The target was a restriction endonuclease type IV Mrr domain-containing protein from Actinomycetes, possibly just one domain of it.

Target sequence: MLANYAPEGFWSFMRTHYQADFIVVDPKNYRKQVGKPEVLQVANYLTQHGTGLFGMIMTRVGADKSAEWTCREQWILHNKMIIILNDADVQQMLTAKGVGEEPSTVVRQAIEQFRLRI

Starting binder sequence: GIEVRRLPGGYVRIRIPKRDLTGRDEEEAVDLFVLAAVKYRRSRKDDPDSRIAVSQGPRRPYLTFDLPAAAARILLRLLREAARQ

In silico complex, binder last:
Amino acid sequence: MLANYAPEGFWSFMRTHYQADFIVVDPKNYRKQVGKPEVLQVANYLTQHGTGLFGMIMTRVGADKSAEWTCREQWILHNKMIIILNDADVQQMLTAKGVGEEPSTVVRQAIEQFRLRI
Amino acid sequence: GIEVRRLPGGYVRIRIPKRDLTGRDEEEAVDLFVLAAVKYRRSRKDDPDSRIAVSQGPRRPYLTFDLPAAAARILLRLLREAARQ
């Protein structure tokens, strides 16, 4: 699986398969789970400010069920992939960079887990 | 080279001409953008409306990053460190 996109790179793969020409990141530092409104804010920003269909919300403790359902709806109904990362994911990206590995591996894994739930 | 311009609302636009990048350098730049967002998040207390973005479309001649000034300083530092290799 990793070898299948290595020649083109992860972000090039994202452009081709998820229309990630414009990527939004929302770096939240809430002590509470993010909810539906935070997901919709990213979805609206993608619509208003770009032609891309990919965004990420960085969170401390992840998303509640309403936010998770909203991400599913955005993907199924609008082809917008909005991935929610928690502190463990964020720490893994910092650790990967520190040992010379690609932080994008964490994003790839989050996308795979998201797709398993659809 | 790297081009830097101020935008309204305390945002900064960083552009890197794609002609100056290999495909691997382009991938690394987007990785560094994600890491800059991670580091920027850690320096914040609460969430103002501070979404950050990159445009990496294949028909555009630049990688273009729009981010708050503080996040932009982090990204520039990371890009400079990567270039010293």

All structures and binding changes were predicted by computer, and none was measured.

The first variant was Val54Phe, in the binder's third strand, where valine packed against the target's Ile23 and paired with its backbone. Carrying Val54Phe, the binder was predicted to attach less firmly. Phenylalanine lay against the target's Val24 instead, and backbone hydrogen bonds to the target's Ile23 and Val25 were lost. The ring probably pushed the paired strands apart. The starting design remained the parent sequence.

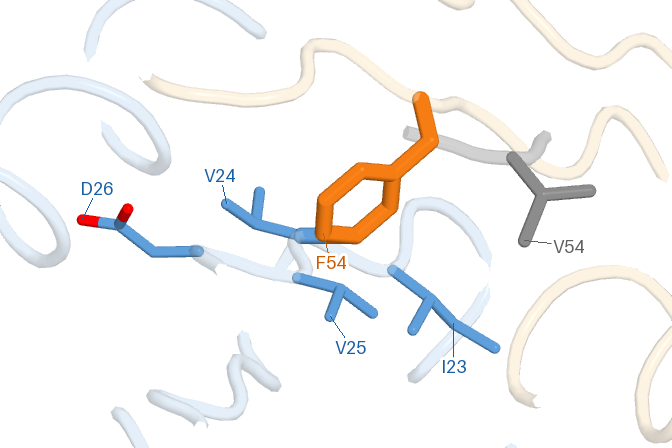
Val54Phe near the target's Ile23 to Asp26, with the old side chain gray, the new one orange and target residues blue. Each close-up shows one of several predicted models, with close polar atoms joined by dashes; some don't hold up in repeat predictions, and the text doesn't count them.

Val34Tyr and Arg41Trp, in the first helix, came with Lys45Leu in the following loop. Val34 touched the target's Trp11 and Met93, Arg41 lay along its Pro27 to Asn29 and formed a salt bridge with its Asp87, and Lys45 had no lasting contact. The variant showed sharply reduced predicted binding. Tyrosine added the target's Val25 and Met56, tryptophan lost the salt bridge, and leucine reached the target's Asn29. Other helix contacts disappeared, suggesting crowding, though no single mutation could be blamed. None was kept.

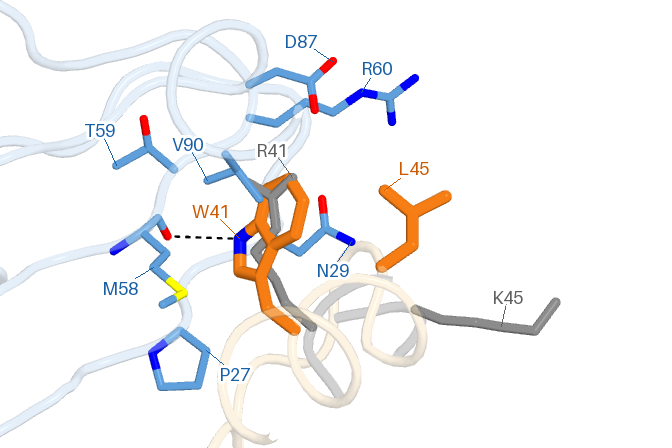
Arg41Trp and Lys45Leu with target residues including Pro27, Asn29, Met58 and Asp87.

Ala53Thr changed a strand residue that touched only the target's Phe22. Modelled binding under Ala53Thr was improved. Threonine also reached the target's Val24 and Tyr45. Its branched side chain suits a strand and probably covered this hydrophobic patch more fully. The mutation entered the parent sequence.

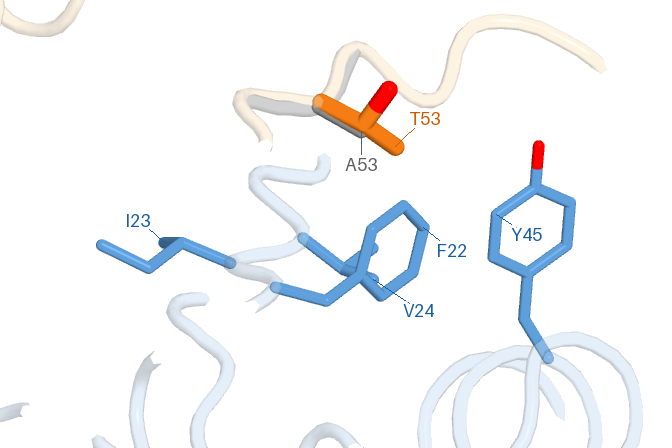
Ala53Thr with the target's Phe22, Ile23, Val24 and Tyr45.

Ile52Leu altered the adjacent residue, which packed against the target's Val25 and hydrogen-bonded to its backbone. With this mutation, the binder was expected to attach more firmly. Leucine preserved the backbone pairing but shifted its side chain onto the target's Pro27, and the binder's Arg44 lost a hydrogen bond to that proline. Branching farther from the backbone may have given a better fit. Ile52Leu was carried forward.

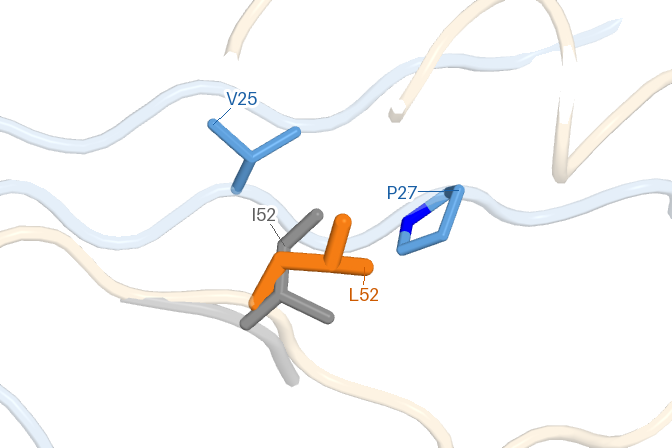
Ile52Leu with the target's Val25 and Pro27.

Arg41Gln, Asp46Glu and Thr53Ala were combined. Arg41 bridged to the target's Asp87, the loop residue Asp46 grazed its Asn29 and Tyr30, and Thr53 covered its Phe22, Val24 and Tyr45. The variant showed essentially unchanged predicted binding. Glutamine lost the salt bridge but hydrogen-bonded to the target's Lys28 and Asn29, glutamate remained peripheral, and alanine retained only the Phe22 contact. Since threonine had helped earlier, a gain elsewhere may have offset its removal. The parent sequence stayed the same.

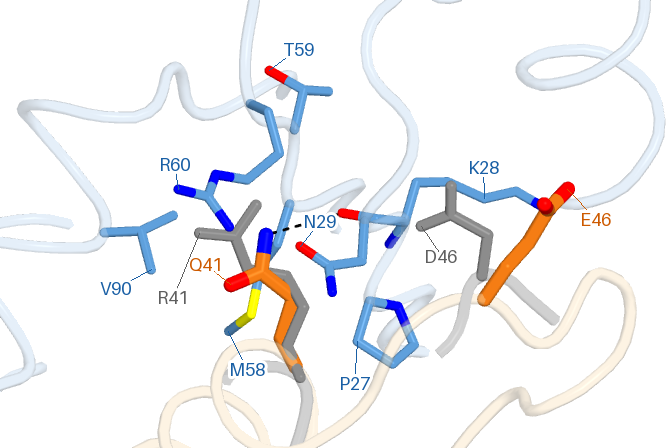
Arg41Gln and Asp46Glu with target residues including Pro27, Lys28, Asn29 and Met58.

Gln56His changed the loop after the third strand, where glutamine hydrogen-bonded to the target's Arg15 and to the backbone of its Trp11, Ala20 and Asp21. Computed binding under Gln56His was preserved. Histidine lost the bond to Trp11 but kept the others and packed against the target's Trp11 and Ile23, apparently an even trade. It was not adopted here.

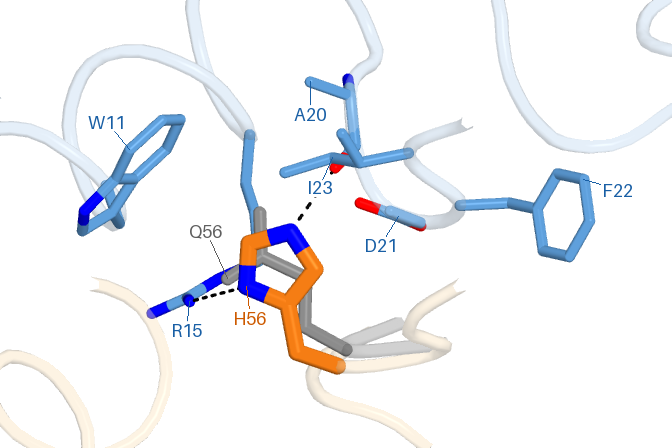
Gln56His with target residues including Trp11, Arg15, Ala20 and Asp21.

Leu35Ala shortened a helix residue that rested against the target's Lys97. Carrying it, the binder was predicted to hold less firmly. Alanine made no lasting contact, so a longer nonpolar side chain was probably needed to reach the target's helix. Leucine was retained.

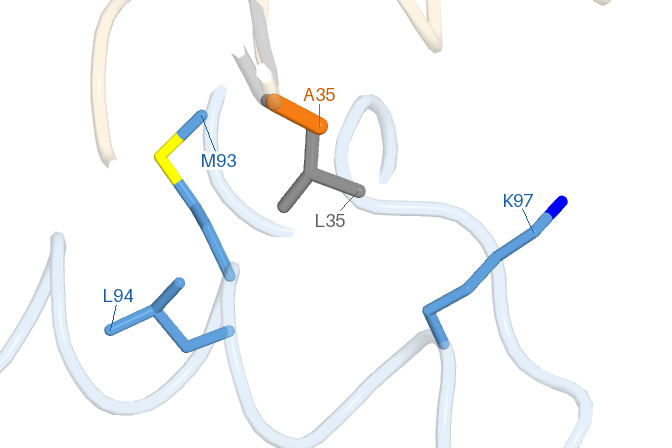
Leu35Ala with the target's Met93, Leu94 and Lys97.

Ser50Ala altered a loop residue that only brushed the target's Asp26 and Pro27. The variant showed much the same modelled binding. Alanine was similarly peripheral, suggesting that the hydroxyl contributed little. The mutation was dropped.

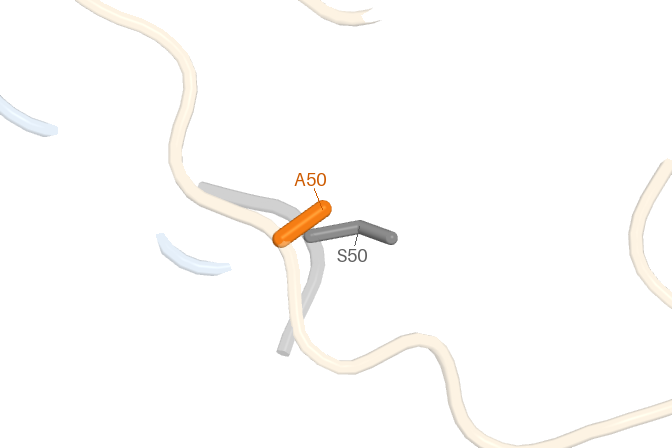
Ser50Ala, with no target residue near enough to be drawn.

Gln56Asn shortened the side chain that hydrogen-bonded to the target's Trp11, Arg15 and Ala20. Predicted binding was preserved. Asparagine lost those bonds but still packed against Arg15 and paired with the backbone of the target's Asp21, so the lost bonds seemed dispensable. Glutamine stayed in the parent sequence.

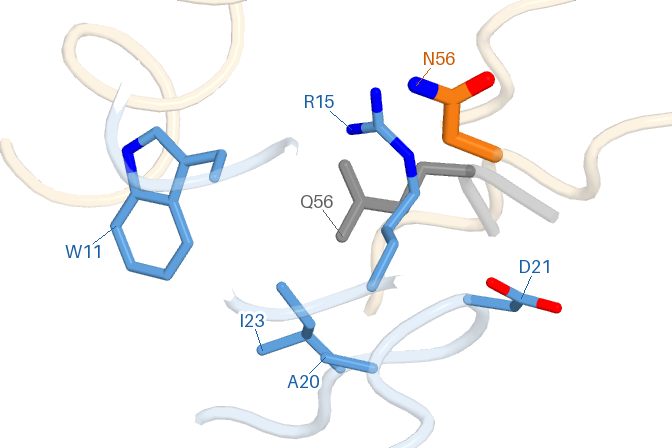
Gln56Asn with target residues including Trp11, Arg15, Ala20 and Asp21.

Gln56Gly removed the same side chain from its place against the target's Arg15 and Asp21. The binder was expected to attach less firmly. Glycine kept only the backbone pairing with Asp21. Glutamine, histidine and asparagine had all packed against Arg15, so losing that contact, or loosening the loop, was the likely cost. The mutation was not kept.

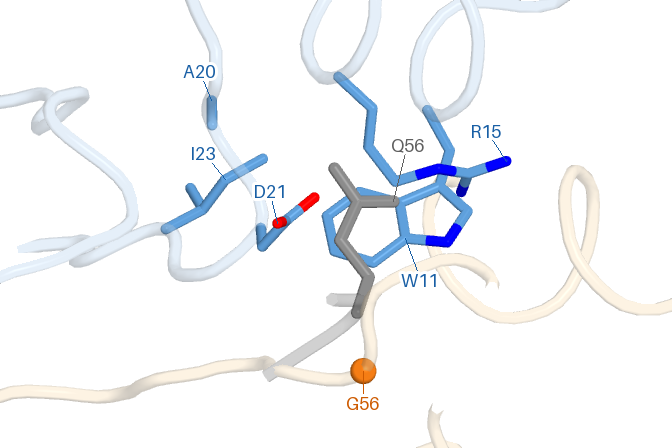
Gln56Gly with target residues including Trp11, Arg15 and Asp21.

Arg41Gln and Gln56His were then combined with Ser55Asp in the strand. Arg41 bridged to the target's Asp87, Gln56 bonded around its Arg15, and Ser55 skimmed its Asp21 and Phe22. The variant showed improved predicted binding. Glutamine again bonded to the target's Lys28 and Asn29, histidine made an additional hydrogen bond to its Arg15 through the backbone, and aspartate stayed marginal. The binder's helix also gained contacts with the target's Leu94 and Pro103. Histidine alone had been neutral and the other mutations were never isolated, so the credit could not be assigned. All three joined the parent sequence.

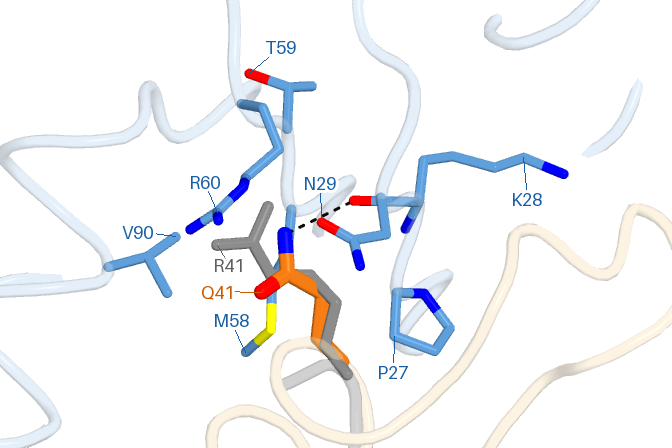
Arg41Gln with target residues including Pro27, Lys28, Asn29 and Met58.

Ala37Met enlarged a helix residue facing the target's Val25 and Met58. Modelled binding under Ala37Met was impaired. Methionine touched the same residues, so the contacts did not explain the loss, although space may have been tight. Alanine was retained.

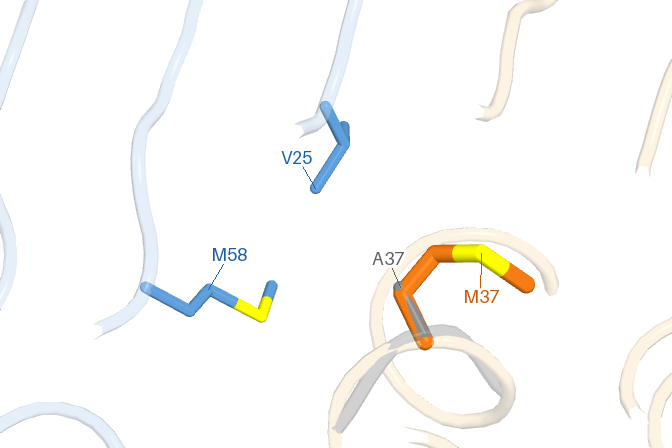
Ala37Met with the target's Val25 and Met58.

Arg44Ile changed a loop residue whose backbone hydrogen-bonded to the target's Asn29. Carrying it, the binder was predicted to attach about as firmly. Isoleucine added packing against Asn29 and preserved the bond, which presumably did not depend on the side chain. The parent sequence was unchanged.

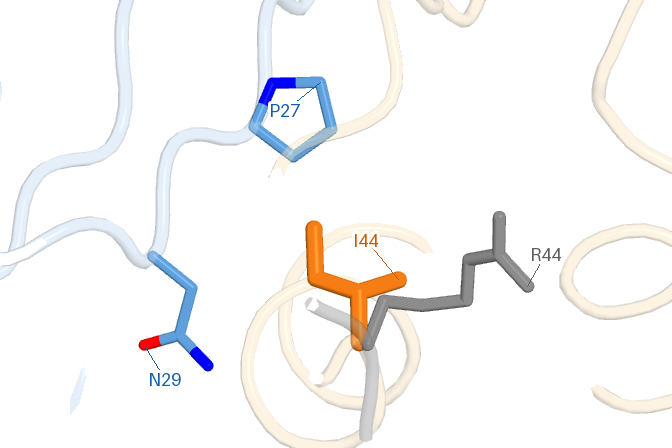
Arg44Ile with the target's Pro27 and Asn29.

Asp31Pro replaced a helix residue that hydrogen-bonded to the target's Trp11 and Ser104 and packed against its Pro103, close to its like-charged Glu102. The variant showed greatly reduced computed binding. Proline touched only Trp11, and the binder's Val34 lost contact with the target's Met93. Lost hydrogen bonds and a distorted helix probably outweighed any relief of charge repulsion. Aspartate stayed.

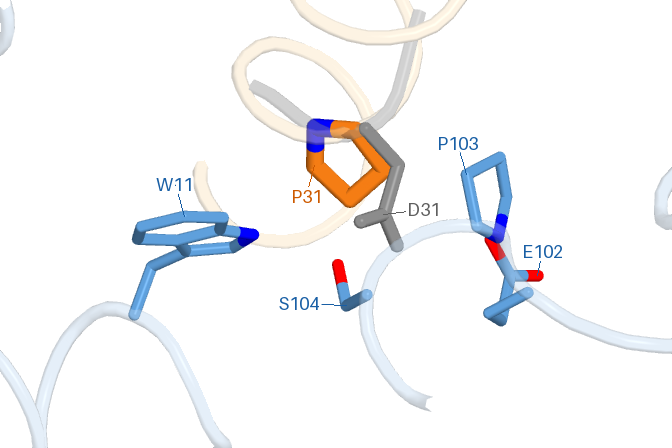
Asp31Pro with the target's Trp11, Glu102, Pro103 and Ser104.

Glu27Val in the helix came with Asp55Val in the strand and Pro58Gly in the loop beyond it. Glu27 hydrogen-bonded to the backbone of the target's Phe10, Trp11 and Ser12, Asp55 grazed its Asp21 and Phe22, and Pro58 rested on its Arg15. Predicted binding was impaired. Val27 lost the hydrogen bonds, Val55 packed against Phe22, and Gly58 hardly reached Arg15. A carboxylate suits the exposed backbone amides at the start of a target helix, making Glu27Val a plausible but unconfirmed cause. None was carried forward.

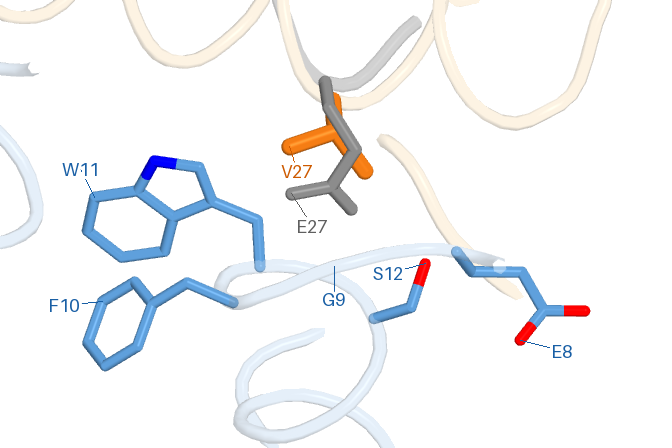
Glu27Val with the target's Glu8, Gly9, Phe10, Trp11 and Ser12.

Asp55Glu lengthened the strand residue at the edge of the target's Asp21 and Phe22. The binder was expected to attach with roughly equal firmness. Glutamate was just as marginal, and the binder's His56 lost its backbone bond to the target's Arg15 at no apparent cost. Aspartate was retained.

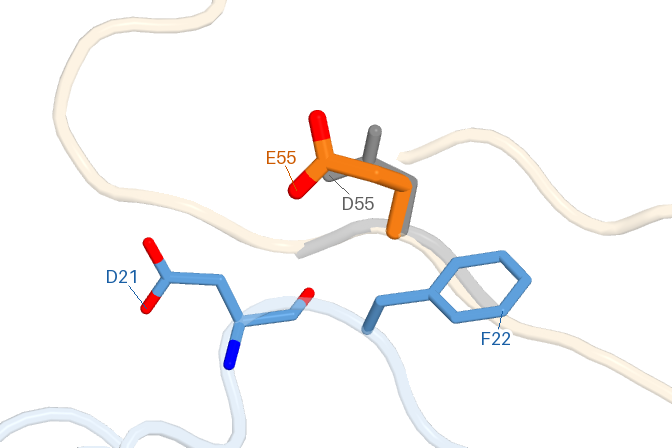
Asp55Glu with the target's Asp21 and Phe22.

Val54Pro altered the strand residue paired with the target's Ile23. The variant showed much weaker predicted binding. Proline still touched Ile23 but, having no amide hydrogen, lost the backbone pairing. Phenylalanine had lost it too, suggesting that the pairing was central to the interface. Valine stayed.

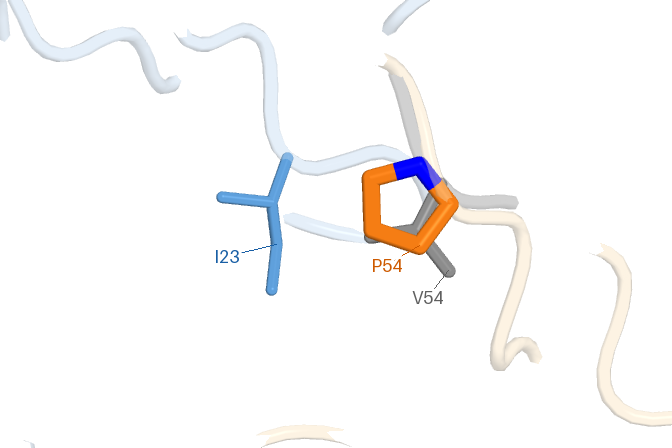
Val54Pro with the target's Ile23.

The best design carried Arg41Gln, Ile52Leu, Ala53Thr, Ser55Asp and Gln56His. It was predicted to bind far better than the starting design, with a confidently modelled interface.

Final binder sequence: GIEVRRLPGGYVRIRIPKRDLTGRDEEEAVDLFVLAAVKYQRSRKDDPDSRLTVDHGPRRPYLTFDLPAAAARILLRLLREAARQ

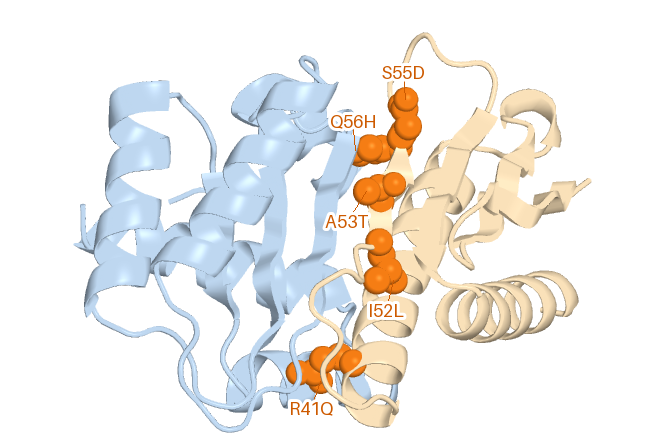
The final complex, with the target pale blue, the binder pale orange and side chains that differ from the start as orange spheres.

The predictions favored a binder strand paired with the target's Ile23 and Val25. Along that strand, they favored leucine at 52 against the target's Pro27, threonine at 53 over its Phe22, Val24 and Tyr45, and valine at 54. Binder position 56 needed a side chain reaching the target's Arg15, and glutamine, histidine and asparagine all served.

On the binder's helix, the predictions favored a small residue at 37 and leucine over alanine at 35, with Val34 and Val38 retained against the hydrophobic surface around the target's Trp11, Met58, Met93 and Leu94. They supported keeping Asp31 bonded to the target's Trp11 and Ser104 and, less certainly, Glu27 at the start of the Trp11 helix. Glutamine could replace arginine at binder position 41, and positions 44, 50 and 55 tolerated the single changes tried. The mutations to avoid were proline at 31 or 54, phenylalanine at 54, methionine at 37, alanine at 35, glycine at 56, and probably large aromatics together at 34 and 41.